User: The target is the heme-degrading monooxygenase HmoA from Paenibacillaceae.

Target sequence: MISEVASLYIIDGLASEFESQFRRASPLLSGSRGYISHELHKCIEERNKYLLMIKWRSVSDHLISFKQSTAYEEWRLMLAPFFDSAVEAEHYISIRLPSTNSDTSKVSEGPI

Starting antibody Fv, with each chain numbered sequentially: VH: QVQLVQSGGGVVQPGRSLKLSCLASGYTFTYGWMNWVKQRPGRGLEWIGRINTYVGVAHYNQDFKDRFTISRDKSKNTLYLQMNSLRPEDTAVYYCARDIQFEGLDWGQGTLVTVSS VL: DIQMTQSPSTLSASVGDRVTITCKASENINTFLSWYQQKPGKAPKLLIYGASNLHTGVPSRFSGSGSGTDFTLTISSLQPDDFATYYCGQLKGRSDTFGQGTKVEVK

A model of the two together, with the target as the first chain:
């Protein structure tokens, strides 16, 4: 599982139109081979800044399958007019961390 | 084939105004940013500003912001540079340039503007 | 603003030489850098986009490399047509900036 993370900088005054267009474009992303999930986060501290997070099964599903598809081309055409600057993406592997959530306290009952 | 055909240059007196044109063809005009770049004789490239051709929002080099305005007409696939209060140091070749998704520029042929008495 | 510093400012070379021009950015621009060739009286011509991608119709003796802040244009074997001025440019931010240029001239 690979996490793709991109910072998006949107032209001032277009945030609402961008969000609407992003919702229309989401099926092009979610219908892609190897797609798991995505989230779009709006930055609290900086206006018109968003974080896009996409989870893919593998690097090849993202870098080869999606980026070479007609779906990617259409997705890019729908969204590119809104960008105020270059879109940079980075790819991450999740590092598993111990849970401290109290809701998990009920899952163990055995001597192990 | 992408083509940027420029017009509107010439010789003008100091204090006058001039409007340059850049006609775009061979691609979808509303797909991003277009730029204006100044080059004085024997000098380097100086960015003037850019405009988003979809929405018409522009960003400027602070040195030009007060006197120069970038605009476009979507129905004519044309980019404009309005230059006001011209000075002798504005004598230069002016280029329009298409932004290729922040990775490079396609250039027009350039337009000579000469500001002299 | 992101400042772009080219070196050298002038380079004397002979046909067949390997030519290297460098460009430094004042901050990380990833691969949002391009190289241009300009001959006297002509518009700049795109050579390399995205730091390392050869533009259509550009001879394979041209290559680009680098990412982040340090970038290089290489001409593997200089030809007579290659005597010109070369510029780097960055397009990552809200403003575009260019290097001051490198003139490649006959030795």
């Amino acid at each position: 599982m690979i996490s793709e993370v991109a910072s998006l900088y949107i032209i001032d005054g277009l945030a609402s139109e961008f969000e609407s267009q992003f919702r229309r474009a989401s099926p092009l992303l979610s219908g892609s081979r190897g797609y798991i999930s995505h989230e779009l986060h709006k930055c609290i501290e900086e206006r018109n800044k968003y974080l896009l997070m996409i989870k893919w099964r593998s690097v090849s599903d993202h870098l080869i399958s999606f980026k070479q598809s007609t779906a990617y081309e259409e997705w890019r055409l729908m969204l590119a007019p809104f960008f105020d600057s270059a879109v940079e993406a980075e790819h991450y592997i999740s590092i598993r961390l111990p849970s401290t959530n109290s809701d998990t306290s009920k899952v163990s009952e055995g001597p192990i | 084939q992408v083509q940027l055909v420029q017009s509107g240059g010439g010789v003008v007196q100091p204090g006058r105004s001039l409007k340059l044109s850049c006609l775009a063809s061979g691609y979808t005009f509303t797909y991003g940013w277009m730029n204006w770049v100044k080059q004085r004789p024997g000098r380097g490239l100086e960015w003037i500003g850019r405009i988003n051709t979809y929405v018409g929002v522009a960003h400027y080099n602070q040195d030009f912001k007060d006197r120069f305005t970038i605009s476009r007409d979507k129905s004519k696939n044309t980019l404009y540079l309005q230059m006001n209060s011209l000075r002798p140091e504005d004598t230069a070749v002016y280029y329009c340039a298409r932004d290729i998704q922040f990775e490079g520029l396609d250039w027009g042929q350039g337009t000579l503007v000469t500001v002299s008495s | 603003d992101i400042q772009m510093t080219q070196s050298p400012s002038t380079l004397s070379a002979s046909v067949g030489d390997r030519v290297t021009i460098t460009c430094k950015a004042s901050e990380n621009i990833n691969t949002f850098l391009s190289w241009y060739q300009q001959k006297p009286g002509k518009a700049p011509k795109l050579l390399i986009y995205g730091a390392s991608n050869l533009h259509t119709g550009v001879p394979s003796r041209f290559s680009g490399s680098g990412s982040g802040t340090d970038f290089t244009l290489t001409i593997s074997s200089l030809q007579p047509d290659d005597f010109a001025t070369y510029y780097c440019g960055q397009l990552k931010g809200r403003s575009d900036t260019f290097g001051q240029g490198t003139k490649v001239e006959v030795k």

Expert: The structures and binding effects discussed here may be plausible, but all are computed rather than measured.

User: Heavy-chain V57, in CDR-H2, rests against the target's I11. What does V57A do?

Expert: The variant is a poorer predicted binder than the starting design. Alanine only grazes I11, so the loss of two methyl groups probably weakens a hydrophobic contact that is useful in this setting.

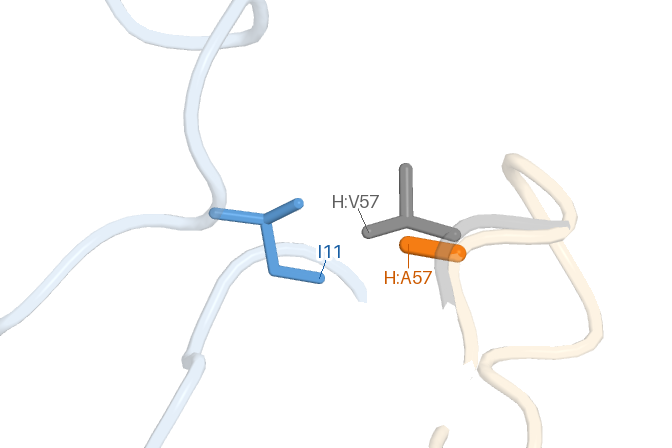
Heavy-chain V57A beside target I11, with the old side chain in gray, the new one in orange and the target's residues in blue. The close-ups each come from a single predicted structure, whose polar contacts are dashed; the text goes by what most predictions agree on, which may be fewer bonds.

User: In CDR-H3, heavy-chain F102 lies against the target's loop residues S85 and A86. How does F102W fare?

Expert: It is a far poorer predicted binder. The complex can no longer be modelled with confidence, so there are no new contacts to describe. Tryptophan's larger ring system may not fit where phenylalanine sits.

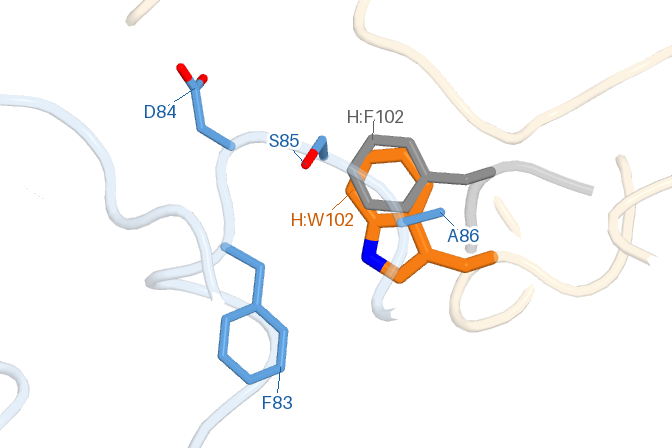
Heavy-chain F102W with target F83, D84, S85 and A86.

User: Light-chain R94, in CDR-L3, forms a salt bridge with the target's D84. What about R94V?

Expert: That replacement makes a poorer predicted binder. Valine keeps no stable contact with the target. It is short and uncharged, so the likely cost is the missing positive partner for D84.

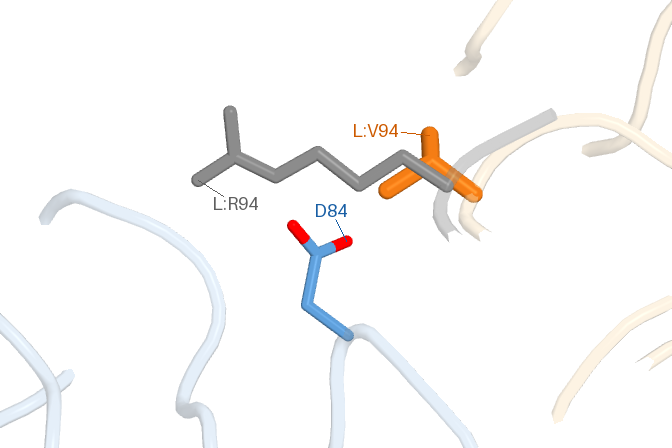
Light-chain R94V with target D84.

User: Light-chain N30, in CDR-L1, hydrogen-bonds to the target's E88. Suppose it becomes phenylalanine, N30F?

Expert: The result is a poorer predicted binder. The ring lies against E88 but cannot replace the hydrogen bond, which suggests that this carboxylate prefers a polar donor to a hydrophobic neighbor.

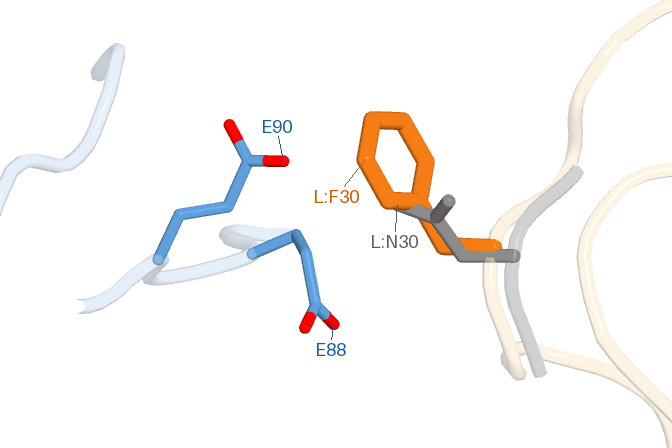
Light-chain N30F with target E88 and E90.

User: Heavy-chain Y31, in CDR-H1, leans on the target's L77, while light-chain D96 has no lasting target contact. What happens with Y31T and D96S together?

Expert: This variant is a better predicted binder and becomes the baseline. Heavy-chain T31 just brushes the target's A80 and P81, and light-chain S96 stays out of contact. Less bulk at the helix could help, as could one less negative charge facing an acidic target, but neither replacement can be credited alone.

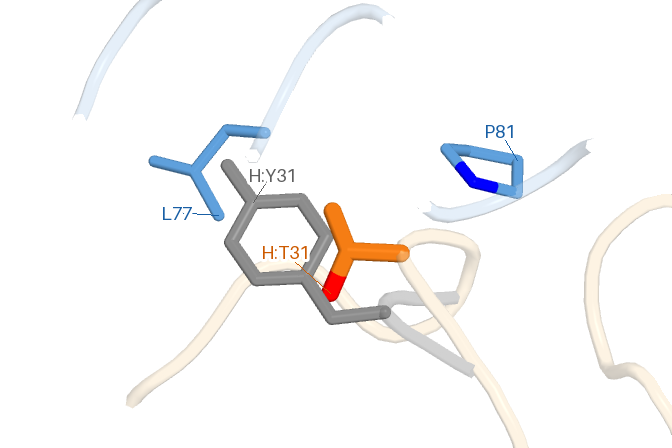
Heavy-chain Y31T with target L77 and P81.

User: Heavy-chain N52 touches the target's I11 and hydrogen-bonds to the backbone of P81. What comes of N52H?

Expert: A far poorer predicted binder, with no reliable placement on the target. Histidine can form hydrogen bonds too, but a backbone partner leaves little freedom to adjust, and the bulkier ring probably cannot match the geometry of asparagine's amide.

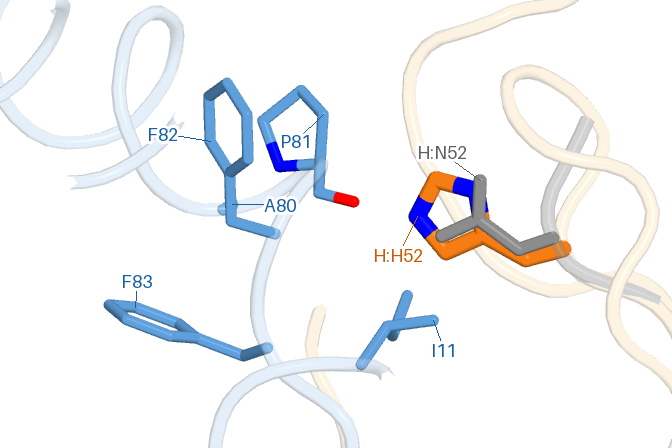
Heavy-chain N52H with target I11, A80, P81, F82 and F83.

User: Light-chain S95, in CDR-L3, makes no steady contact with the target. Does S95P matter?

Expert: It gives a better predicted binder and is carried forward. Proline makes no steady contact either. Nearby, light-chain K92 loses its backbone hydrogen bond to the target's A86, and light-chain R94 loses some packing against D84. The contacts do not explain the gain, though proline may stiffen the loop in a useful shape.

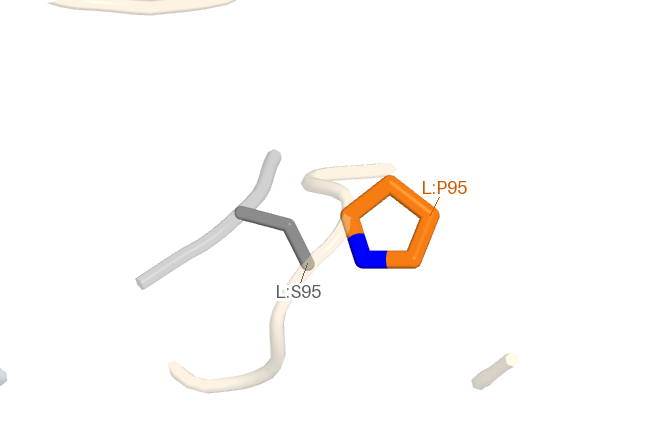
Light-chain S95P, with no target residue close enough to be drawn.

User: Heavy-chain Y54 hydrogen-bonds to the target's E17 and packs against both E17 and P81. How does Y54K compare?

Expert: It is a poorer predicted binder than the baseline. Lysine forms a salt bridge with E17 and touches P81 and F82. An exposed charge pair competes with water, and here it apparently does not make up for a rigid ring that both packs and hydrogen-bonds.

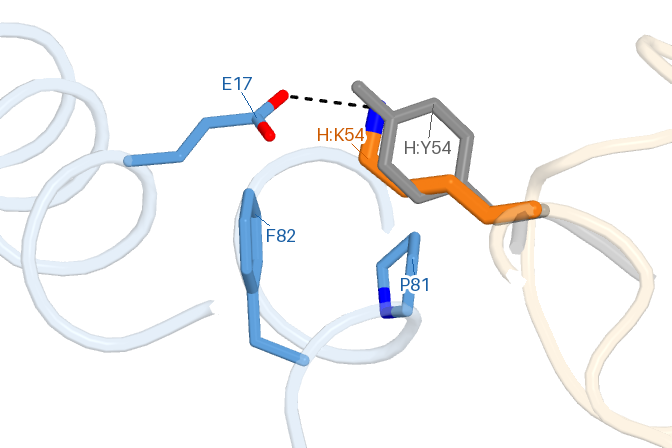
Heavy-chain Y54K with target E17, P81 and F82.

User: Light-chain L91 has no persistent contact with the target. What if L91G removes its side chain?

Expert: Predicted binding is about the same, and the baseline keeps leucine. Glycine also stays clear of the target, while heavy-chain H59 gains packing against D84. The leucine seems to contribute little to recognition.

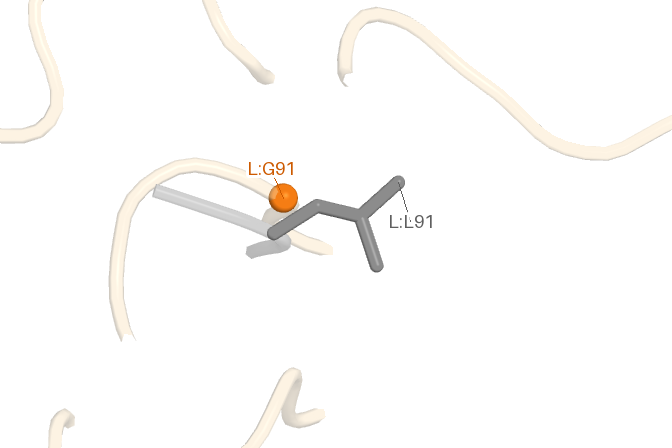
Light-chain L91G, with no target residue near enough to be shown.

User: Heavy-chain F102 covers the target's S85 and A86, and light-chain F32 covers A86, V87 and E88. What about F102T combined with F32W?

Expert: Together they make a far poorer predicted binder, for which no trustworthy arrangement of the complex emerges. Either could be responsible. Given the F102W result, this stretch of target loop may need closely fitted rings, with little tolerance for a change in size.

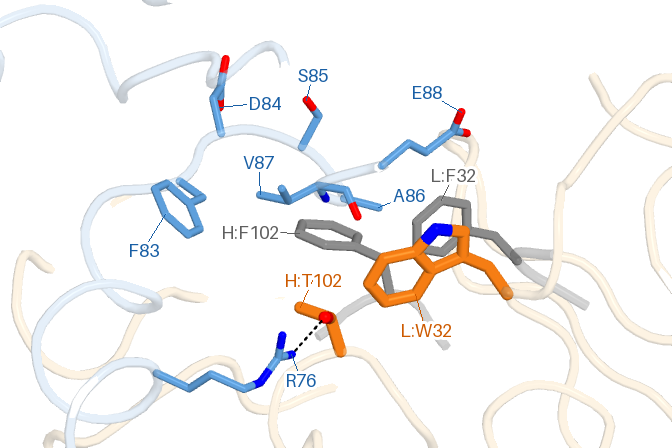
Light-chain F32W and heavy-chain F102T with target R76 and F83 through E88.

User: Heavy-chain T30 only skims the target's P81, and heavy-chain Y54 meets E17 and P81. How do T30E and Y54R perform?

Expert: The pair yields a poorer predicted binder. Heavy-chain E30 has no stable target contact, while R54 makes a salt bridge with E17 and touches F82 instead of P81. Light-chain N30 also loses packing against E88. Losing tyrosine is a plausible cause, as with Y54K, but the added glutamate may contribute.

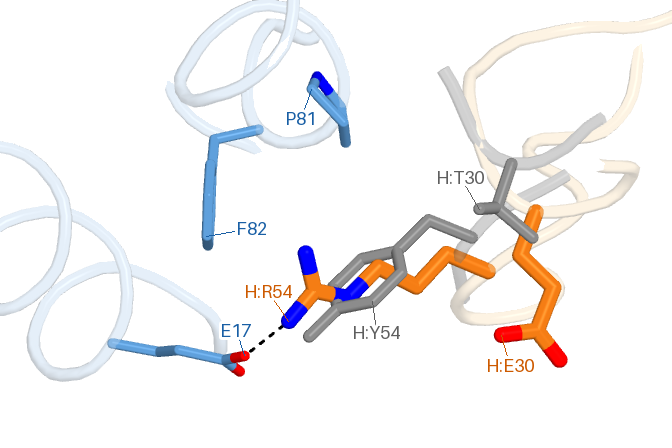
Heavy-chain Y54R and T30E with target E17, P81 and F82.

User: Heavy-chain V55 sits against the target's I11 and L14. What is the effect of V55A?

Expert: A better predicted binder results, and it is the new baseline. Alanine keeps the I11 contact, and neighboring heavy-chain Y54 now reaches L14. The smaller side chain probably makes room for tyrosine to settle against the target's helix.

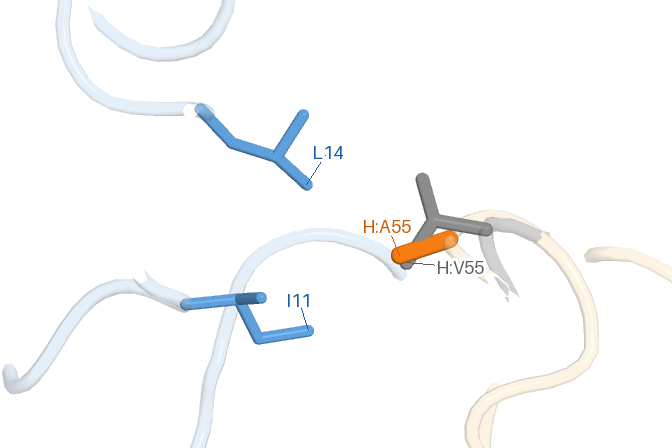
Heavy-chain V55A with target I11 and L14.

User: Heavy-chain V57 still rests on the target's I11. What does V57A do on this baseline?

Expert: This time the variant is neither a better nor a poorer predicted binder, and valine stays. Alanine again hardly reaches I11, while heavy-chain H59 picks up packing against D84. That may compensate, or the intervening replacements may have made valine less important. Its value seems to depend on context.

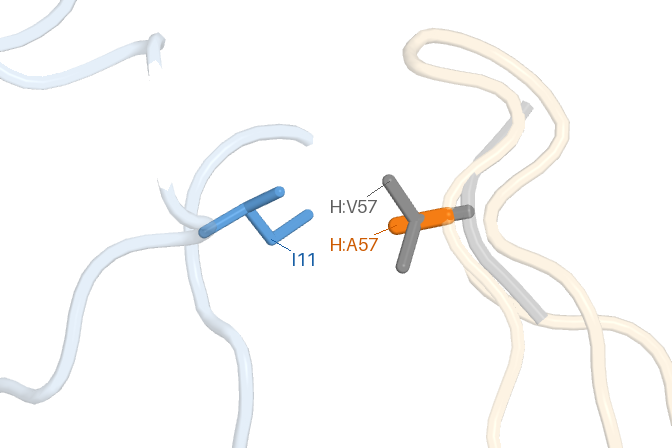
Heavy-chain V57A next to target I11.

User: Heavy-chain T30 grazes the target's P81, and heavy-chain Y54 now contacts L14, E17, P81 and F82, hydrogen-bonding to E17. What about T30I with Y54R?

Expert: Against the baseline, this is a poorer predicted binder. Isoleucine likewise only grazes P81. Arginine pairs with E17 and touches P81 and F82, leaving L14 to heavy-chain A55. Arginine is not tested alone, but its decline alongside two different partners points to the missing tyrosine.

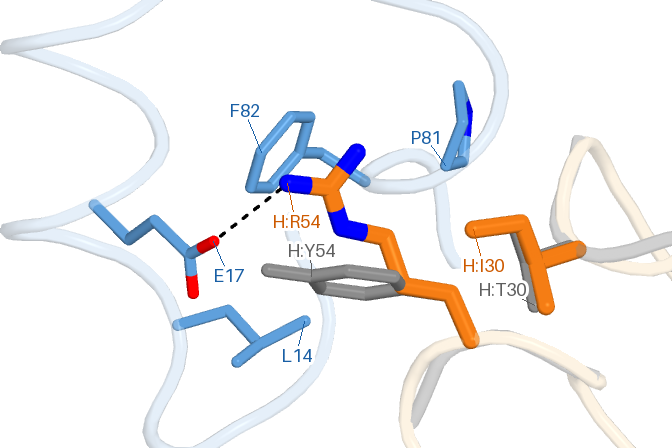
Heavy-chain Y54R and T30I with target L14, E17, P81 and F82.

User: In the current baseline, heavy-chain T31 lies against the target's L77. How does T31M turn out?

Expert: It is a comparable predicted binder, so threonine remains. Methionine touches the same leucine, and its extra length appears to add nothing useful.

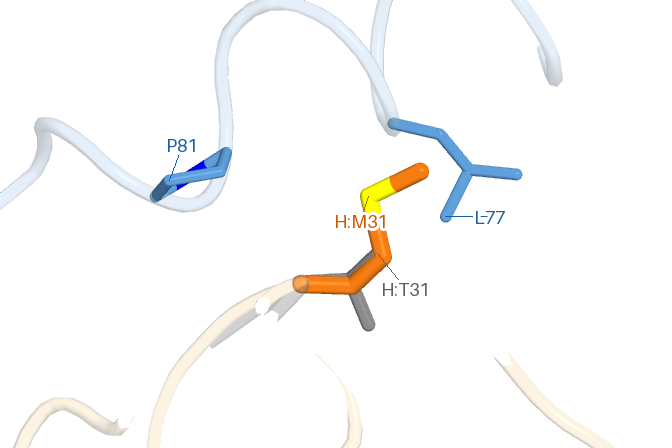
Heavy-chain T31M with target L77 and P81.

User: Heavy-chain W33 packs against the target's I11 and D84 and hydrogen-bonds to the F83 backbone. Heavy-chain Y54 spans L14, E17, P81 and F82. What do W33F and Y54N do together?

Expert: They produce a poorer predicted binder. Phenylalanine, which lacks the indole NH, keeps only the D84 contact. Asparagine touches only P81, hydrogen-bonding to its backbone, and light-chain R94 gains a hydrogen bond to the D84 backbone. These new bonds probably cannot offset the lost packing and original hydrogen bonds, though the two replacements cannot be separated.

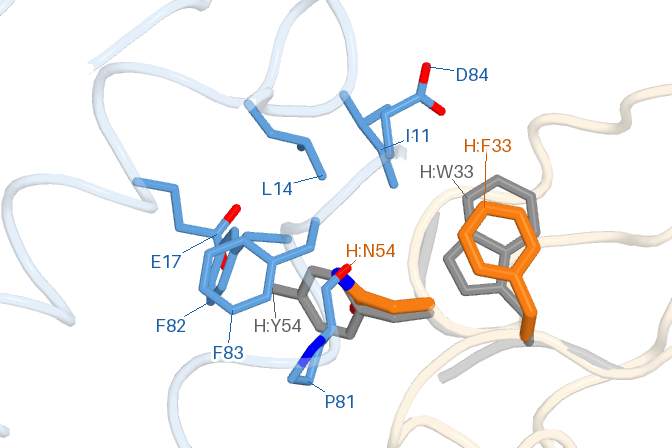
Heavy-chain Y54N and W33F with target I11, L14, E17, P81, F82, F83 and D84.

User: Which design is best overall?

Expert: The one carrying heavy-chain Y31T and V55A with light-chain S95P and D96S. It is a far better predicted binder than the start, and its interface is modelled with confidence.

Final sequence: VH: QVQLVQSGGGVVQPGRSLKLSCLASGYTFTTGWMNWVKQRPGRGLEWIGRINTYAGVAHYNQDFKDRFTISRDKSKNTLYLQMNSLRPEDTAVYYCARDIQFEGLDWGQGTLVTVSS VL: DIQMTQSPSTLSASVGDRVTITCKASENINTFLSWYQQKPGKAPKLLIYGASNLHTGVPSRFSGSGSGTDFTLTISSLQPDDFATYYCGQLKGRPSTFGQGTKVEVK

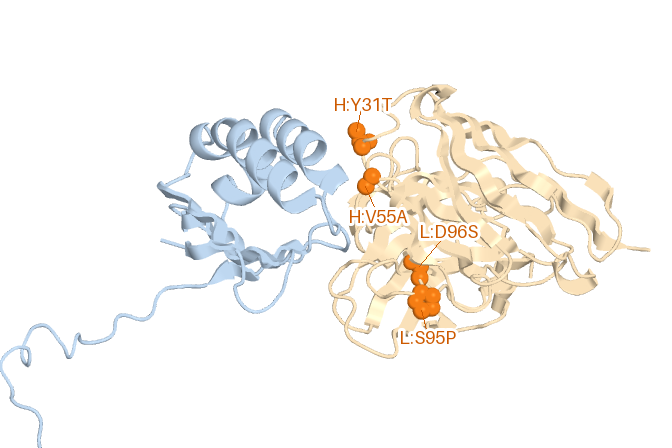
The whole final complex, with the target in pale blue, the binder in pale orange and the side chains that differ from the start as orange spheres.

User: What does this target want from a binder?

Expert: Around the target's I11, L14, E17 and P81 to F83, the predictions favor close packing combined with well-placed hydrogen bonds. Heavy-chain W33 and N52 bond to the target's backbone, Y54 supplies a ring and a hydroxyl for E17, and a small residue at 55 appears to give that ring room. Valine at heavy-chain 57 helps in some settings, and threonine or methionine serves at 31.

Along the target's loop from D84 to E88, they favor phenylalanines at heavy-chain 102 and light-chain 32, with positive or hydrogen-bonding partners for the acids. Light-chain R94 and heavy-chain H59 meet D84, while light-chain K92 and N30 meet E88. Proline is preferred at light-chain 95, even without direct contact.

The predictions argue against larger side chains at heavy-chain 52 and 102, hydrophobic replacements at light-chain 30 and 94, and trading heavy-chain Y54 for a positive charge, even one that forms a salt bridge.